# Mutating a nanobody against a Lentimonas protein

The target is an unannotated protein from an unclassified Lentimonas, possibly a single domain: MNSTASDIHGHKVIEMMVASGDQYSTERLQAAIDETFGAESKFCTCEEDHLSSKELIELLWTKGKFIGTKDAFTFDTEHKSDCHG

Our starting binder is a nanobody, numbered sequentially along its chain: QVQLQESGGGLVQAGGSLRLSCAASGNIRTFLTMGWYRQAPGKEREFVASIDILGDTYYADSVKGRFTISRDNAKNTVYLQMNSLKPEDTAVYYCAVSYTFLEPGSEEYDYWGQGTQVTVSS

Co-folded model of the target and the binder:
Amino acid sequence: MNSTASDIHGHKVIEMMVASGDQYSTERLQAAIDETFGAESKFCTCEEDHLSSKELIELLWTKGKFIGTKDAFTFDTEHKSDCHG
Amino acid sequence: QVQLQESGGGLVQAGGSLRLSCAASGNIRTFLTMGWYRQAPGKEREFVASIDILGDTYYADSVKGRFTISRDNAKNTVYLQMNSLKPEDTAVYYCAVSYTFLEPGSEEYDYWGQGTQVTVSS
Repeated sequence: MNSTASDIHGHKVIEMMVASGDQYSTERLQAAIDETFGAESKFCTCEEDHLSSKELIELLWTKGKFIGTKDAFTFDTEHKSDCHG
Repeated sequence: QVQLQESGGGLVQAGGSLRLSCAASGNIRTFLTMGWYRQAPGKEREFVASIDILGDTYYADSVKGRFTISRDNAKNTVYLQMNSLKPEDTAVYYCAVSYTFLEPGSEEYDYWGQGTQVTVSS
């Protein structure tokens, strides 16, 4: 993890989403992030830094962290590591 | 509020196994971090294991390879499978849960259980 003094860890966005229990669109989530953390905030994860909110949201989609569609999704709270059987 | 109920403790011979469970009840939202701690008489409470919502697990060095933490979010329950138990594992075991991500060994959990006694005889 490569965190700068100004980057916010992506865990904080996950905490926000789970605490709200809301269903989001991409636009709605970006607005919620901007309101909560500031519109010019940058984000980091264990392997990426200096991400915009848009880049963070796309990364979480790519990692399979959301359930639903880009217009109506939630954070996947039932994630099970690799359980194929 | 949230109440935590540990179960599964008891007396077991060295080399044996126990499975602890901790079920959360009350006004519950999904916990992001769940963990187990233990305290032997006259000692400070120490970290045993934690698991987060992403599935990452962490263990104290003294229990690695012998203990396994898991969670069942549908049941709001965290488990600790304890194998190859030693007399040194004798302690009161506490579960803890948090609505935030916590570093391994953090004690900043939102709720703590009342504890269950585990006694390992030689």

The site has two parts. On its helical side, the target offers His11, Ile14, Glu15 and Val18, covered by the binder's Leu32, Thr100 and Phe101. In its loops, it offers Lys65, Phe75 and Thr77, met by the binder's Thr30, Ile53, Leu54 and Asn73.

Every structure and outcome here comes from computer prediction, and nothing has been measured. Each round mutates the working design, our best so far, and is judged against it.

## Round 1: L32G/Y99V

With L32G/Y99V, computed binding goes down, and no reliable pose emerges. Leu32, in CDR1, rests against the target's Glu15 and Val18, while Tyr99, in CDR3, only grazes Glu15. Glycine probably leaves a gap, though either mutation could be responsible.

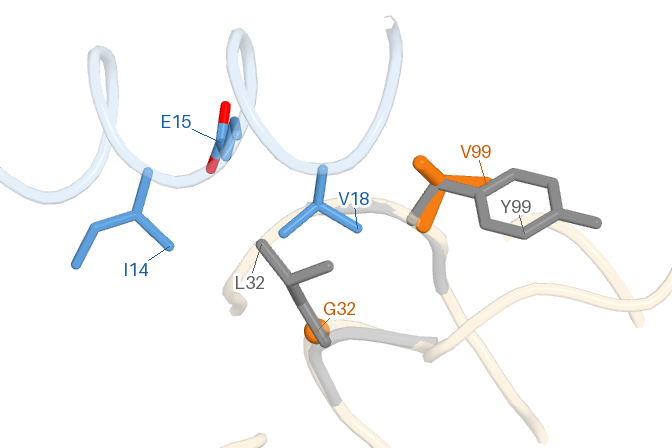
L32G/Y99V laid onto the earlier pose, with old side chains gray, new ones orange, and target Ile14, Glu15 and Val18 blue. Throughout, dashed lines are the polar contacts of just the one model drawn; the text goes by what most predictions agree on, which may be fewer bonds.

## Round 2: T30E/T100K

T30E/T100K is predicted to be damaging. The binder's Thr30 lies against target Thr77, and its Thr100 against Glu15. Lysine might seem a natural partner for that glutamate, but with both small side chains replaced by long, charged ones, the complex cannot be modelled with confidence.

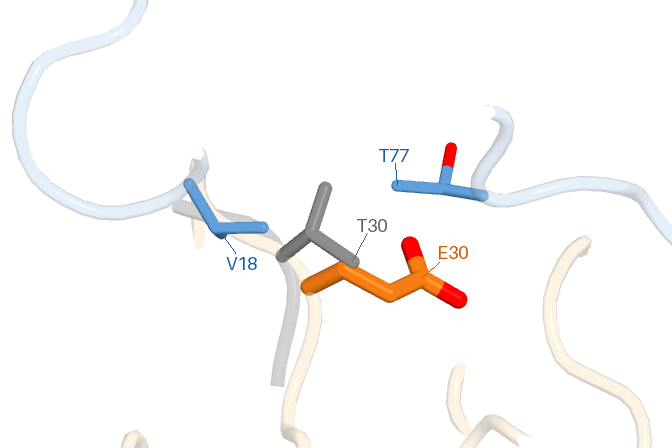
T30E beside target Val18 and Thr77.

## Round 3: F31P/L54T

The F31P/L54T variant is predicted to bind more weakly, and its placement is uncertain. Phe31 has no stable target contact, but proline could distort CDR1. In CDR2, the shorter threonine may forfeit Leu54's packing against the target's Lys65 and Phe75.

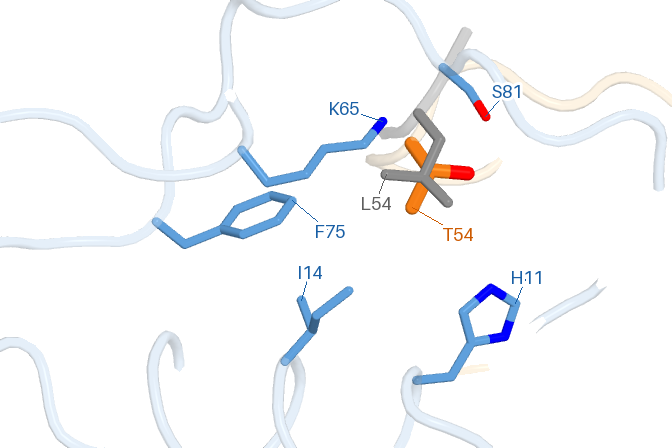
L54T among target His11, Lys65 and Phe75.

## Round 4: L54E/Y99L

With L54E/Y99L, computed binding goes up. Where leucine only packed, Glu54 forms a salt bridge with target Lys65 and hydrogen bonds with His11 and the backbones of Ser81 and Gly85. The binder's Asp56 also engages His84, although Thr30 slips off Thr77.

Leu99 makes no lasting contact, so the glutamate, answering a positive charge, is the likelier contributor. Both mutations enter the working design.

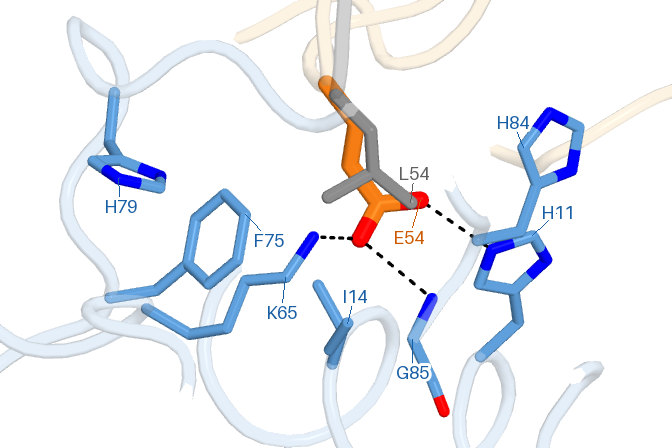
L54E near target His11, Lys65 and Gly85.

## Round 5: D52E

D52E is predicted to be tolerated, with no clear gain. This CDR2 acid goes from brushing target His84 to brushing His11. Glu54 picks up packing on Lys65 and Phe75 but loses its His11 hydrogen bond, and Leu32 leaves Val18. These shifts may cancel, and we keep Asp52.

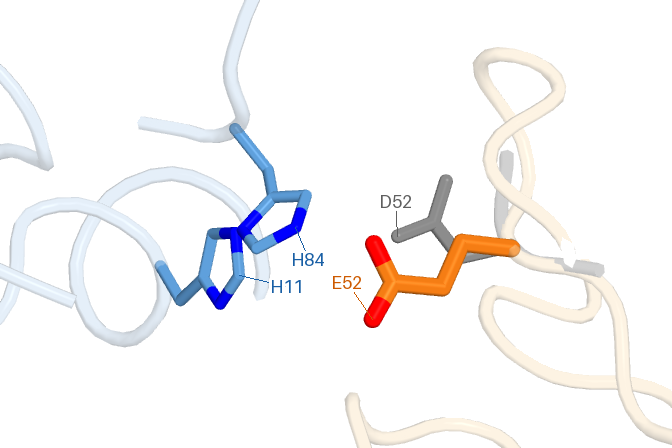
D52E with target His11 and His84.

## Round 6: Y58K

Y58K leaves computed binding about level. Tyr58, in CDR2, packs against and hydrogen bonds to the target's His84, whereas lysine finds no regular partner. That contact seems dispensable, but with nothing gained, tyrosine stays.

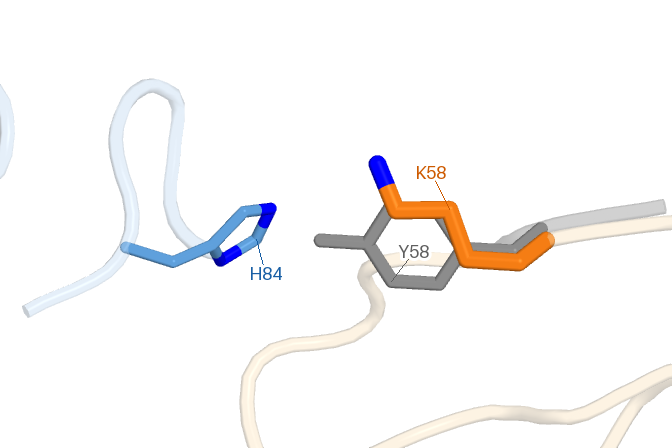
Y58K beside target His84.

## Round 7: L32F/F101T

L32F/F101T is predicted to be severely damaging, leaving no trustworthy pose. The binder's Phe101 spans target His11, Ile14 and Glu15, and its backbone hydrogen bonds to Glu15. Threonine offers far less surface, while a ring at position 32 may crowd Glu15 and Val18. We cannot separate the two effects.

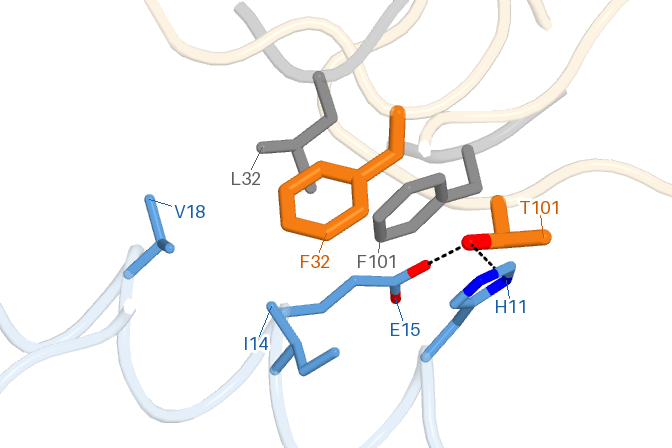
L32F/F101T facing target His11, Ile14, Glu15 and Val18.

## Round 8: F101P

With F101P alone, computed binding drops sharply, and the nanobody has no convincing placement. Proline lacks both the aromatic ring and the backbone NH that can donate a hydrogen bond to target Glu15. It may also bend CDR3. Here the loss traces to a single position.

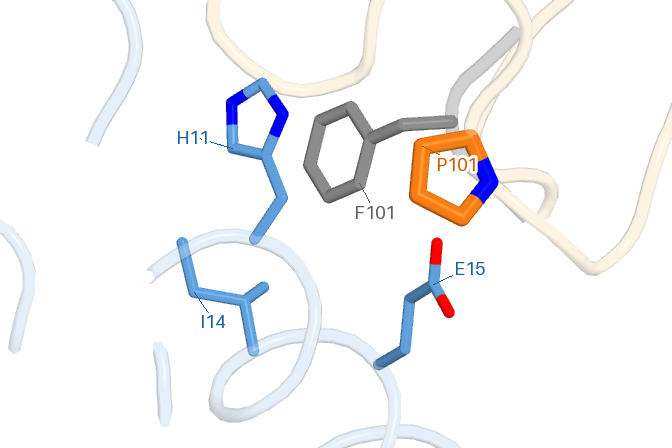
F101P laid onto the earlier pose, against target His11, Ile14 and Glu15.

## Round 9: D56Y

For D56Y, predicted binding is essentially unchanged. Asp56, in CDR2, both hydrogen bonds to and packs on target His84, and tyrosine retains only the packing. Again, a hydrogen bond to this histidine appears to matter little. Asp56 remains.

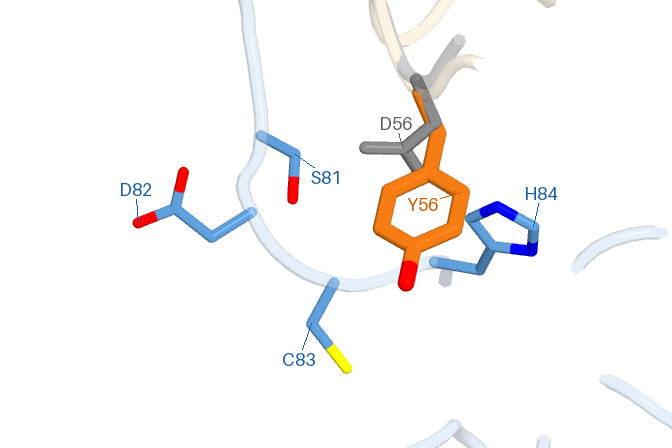
D56Y near target Ser81, Cys83 and His84.

## Round 10: R29K/G55L

R29K/G55L is predicted to be advantageous. Neither arginine nor lysine at binder position 29 holds a target contact. Gly55 scarcely reaches the target's Lys80, but Leu55 packs against it and makes a backbone hydrogen bond, while Asp56 stops packing on His84.

Leucine suits the hydrocarbon stem of a lysine, which plausibly explains the gain, although it is not tested alone. We carry both mutations forward.

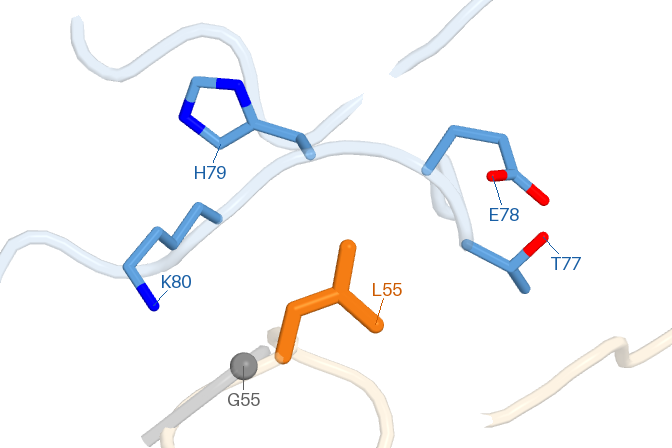
G55L beside target His79 and Lys80.

## Round 11: T30N/E103G

Computed binding falls with T30N/E103G. The binder's Thr30 now sits against target Val18, and the more polar asparagine only skims Val18 and Thr77. Glycine in CDR3 gives up Glu103's faint touch on Met1. Threonine's methyl group may suit valine better, or glycine may loosen the loop.

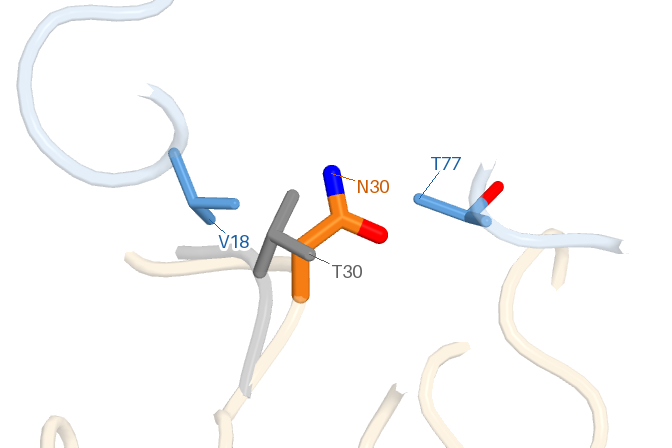
T30N with target Val18 and Thr77.

## Round 12: I53W/E103Y

The I53W/E103Y variant is predicted to bind far more weakly, with no dependable pose. Ile53, in CDR2, nestles among the target's Val18, Phe75 and Thr77, where tryptophan is probably too large. Position 103 is peripheral, though a cost from tyrosine cannot be excluded.

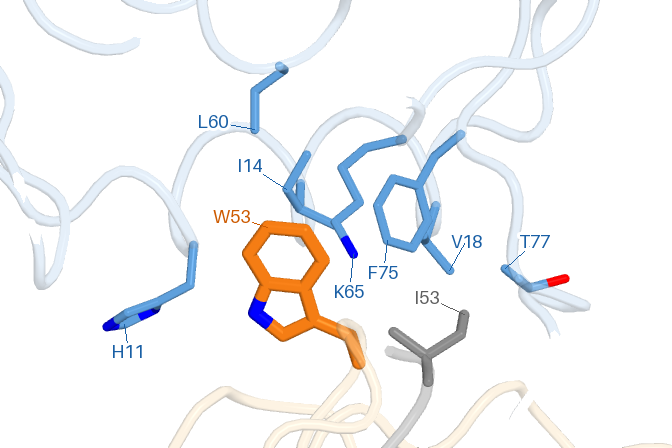
I53W among target Val18, Phe75 and Thr77.

## Round 13: E54L/F101A

E54L/F101A sends computed binding steeply down, and the pose becomes unreliable. Leucine cannot make Glu54's salt bridge to target Lys65 or its hydrogen bond to His11. Alanine removes the ring that covers His11, Ile14 and Glu15, so both halves of the interface probably suffer.

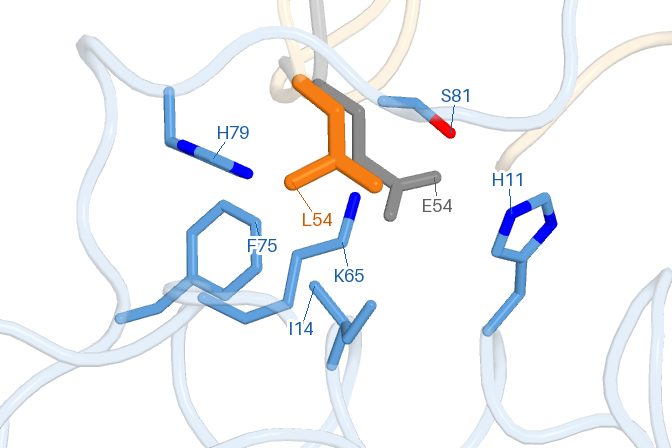
E54L laid onto the earlier pose, near target His11, Lys65 and Phe75.

## Round 14: E54D/D56E

E54D/D56E conserves both charges and is predicted to be damaging. Asp54 keeps the salt bridge with target Lys65 but loses His11 and Ser81. Glu56 drops aspartate's light contacts with Ser81, Cys83 and His84, and Leu55 comes off Lys80. Reach, as well as charge, seems to count at position 54.

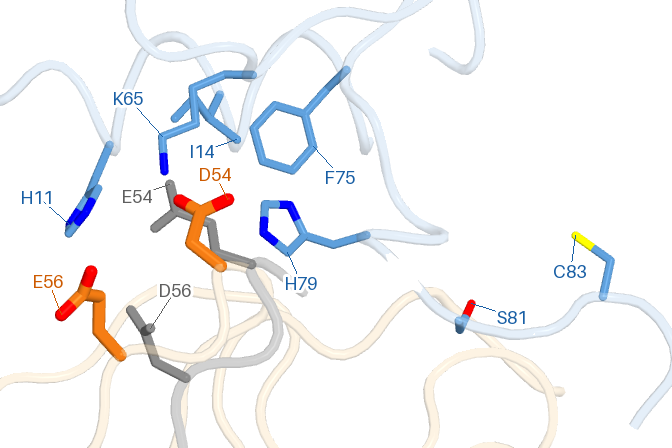
E54D/D56E near target His11, Lys65 and Ser81.

## Round 15: L32I

With L32I, the nanobody is predicted to bind much more tightly. Isoleucine touches the same target residues as leucine, Glu15 and Val18, so the contacts do not explain the gain. Branching closer to the backbone might fit the helix better or steady CDR1. This becomes the working design.

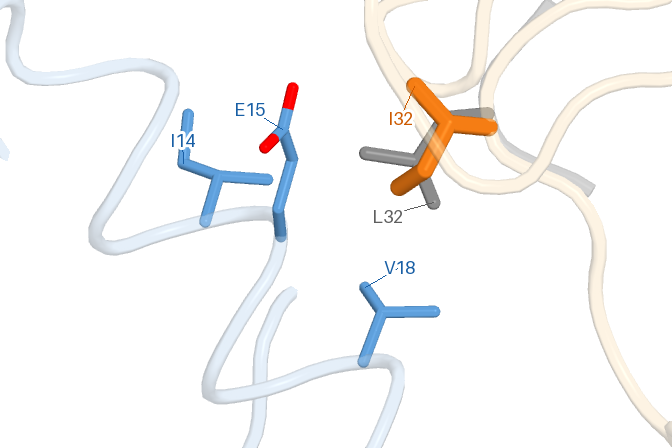
L32I against target Ile14, Glu15 and Val18.

## Round 16: E54L/L55G

Restoring two starting residues with E54L/L55G cuts computed binding heavily. Leu54 packs on the target's Phe75 and Ser81 and bonds to the Ser81 backbone, but the polar links to His11 and Lys65 are gone. Gly55 abandons leucine's packing on His79 and Lys80, and the salt bridge that Asp56 now makes with Lys80 disappears too. Together, these two positions appear to secure CDR2.

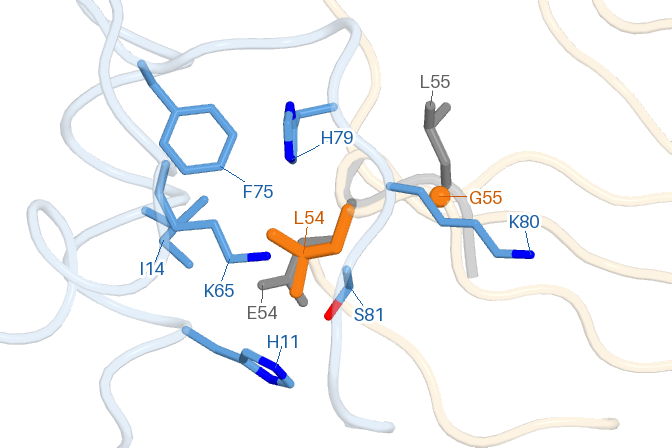
E54L/L55G with target His11, Lys65, His79 and Lys80.

## Round 17: E54D/D56V

E54D/D56V is predicted to be strongly damaging. Asp54 pairs with target Lys65 and contacts Ser81, but again misses His11. Val56 trades the Lys80 salt bridge for packing on His84, and Leu55 loses His79. Tyrosine was tolerated at position 56 before that bridge appeared, so any need for an acid there may depend on its neighbours.

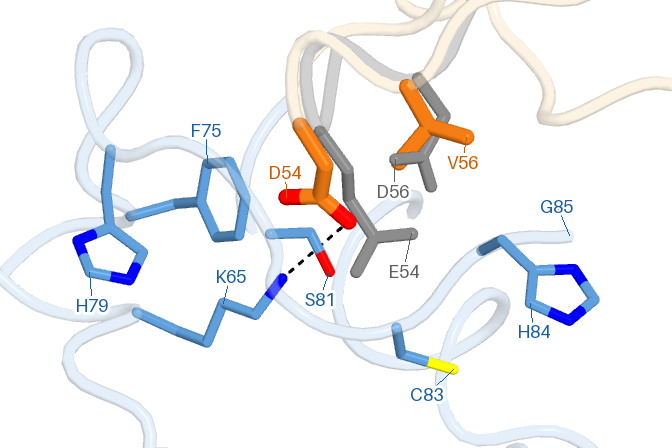
E54D/D56V near target Lys65, His79 and His84.

## Round 18: I32R/D56Q

Computed binding plunges with I32R/D56Q, and no credible pose remains. Arginine could in principle pair with target Glu15, but it puts a long, charged side chain where Ile32 packs against Val18. Glutamine also removes the charge that Asp56 presents to Lys80. Either or both may be at fault.

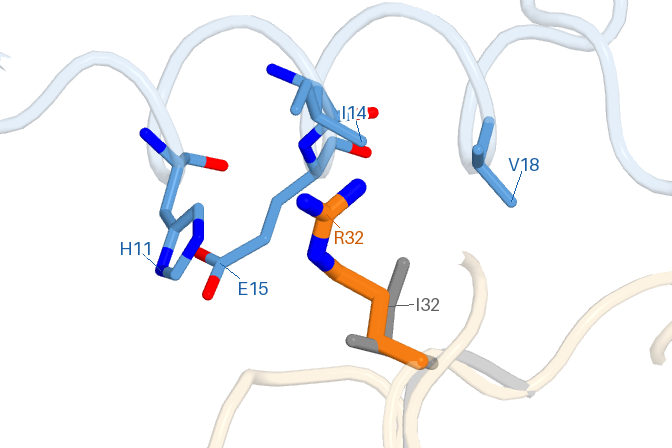
I32R laid onto the earlier pose, facing target Glu15 and Val18.

## The resulting design

The best design overall comes from round 15 and carries R29K/L32I/L54E/G55L/Y99L. It is predicted to bind much more tightly than the starting nanobody, with a confidently modelled interface.

Its sequence is: QVQLQESGGGLVQAGGSLRLSCAASGNIKTFITMGWYRQAPGKEREFVASIDIELDTYYADSVKGRFTISRDNAKNTVYLQMNSLKPEDTAVYYCAVSLTFLEPGSEEYDYWGQGTQVTVSS

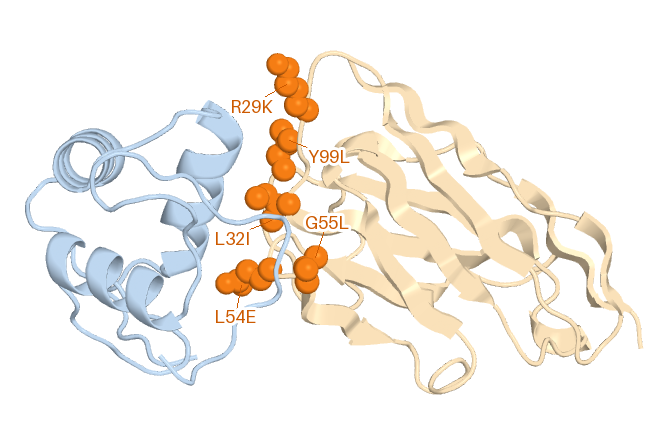
The final complex, with the target pale blue, the binder pale orange, and side chains that differ from the start as orange spheres.

## What this target wants

Against the target's helical side, the predictions favor close, largely hydrophobic packing. That means Phe101 over His11, Ile14 and Glu15, with its backbone hydrogen bond, and isoleucine at position 32 against Glu15 and Val18. Small threonines at 30 and 100 flank them.

Against the target's loops, they favor a mixture of nonpolar and acidic side chains. Ile53 rests on Phe75 and Thr77, and Leu55 on His79 and Lys80. Glu54 reaches both Lys65 and His11, and Asp56 pairs with Lys80. The framework's Asn73, never varied, hydrogen bonds to the Thr77 backbone. Contacts with target His84 seem to add little.

The predictions argue against replacing Phe101 with proline or a small residue, shortening Glu54, or returning position 55 to glycine. They also discourage tryptophan at 53, long charged side chains at 30 and 100, and glycine, phenylalanine or arginine at 32. Most of these warnings come from paired mutations, so the firmest single-position lessons are to keep Phe101 and to prefer isoleucine over leucine at 32.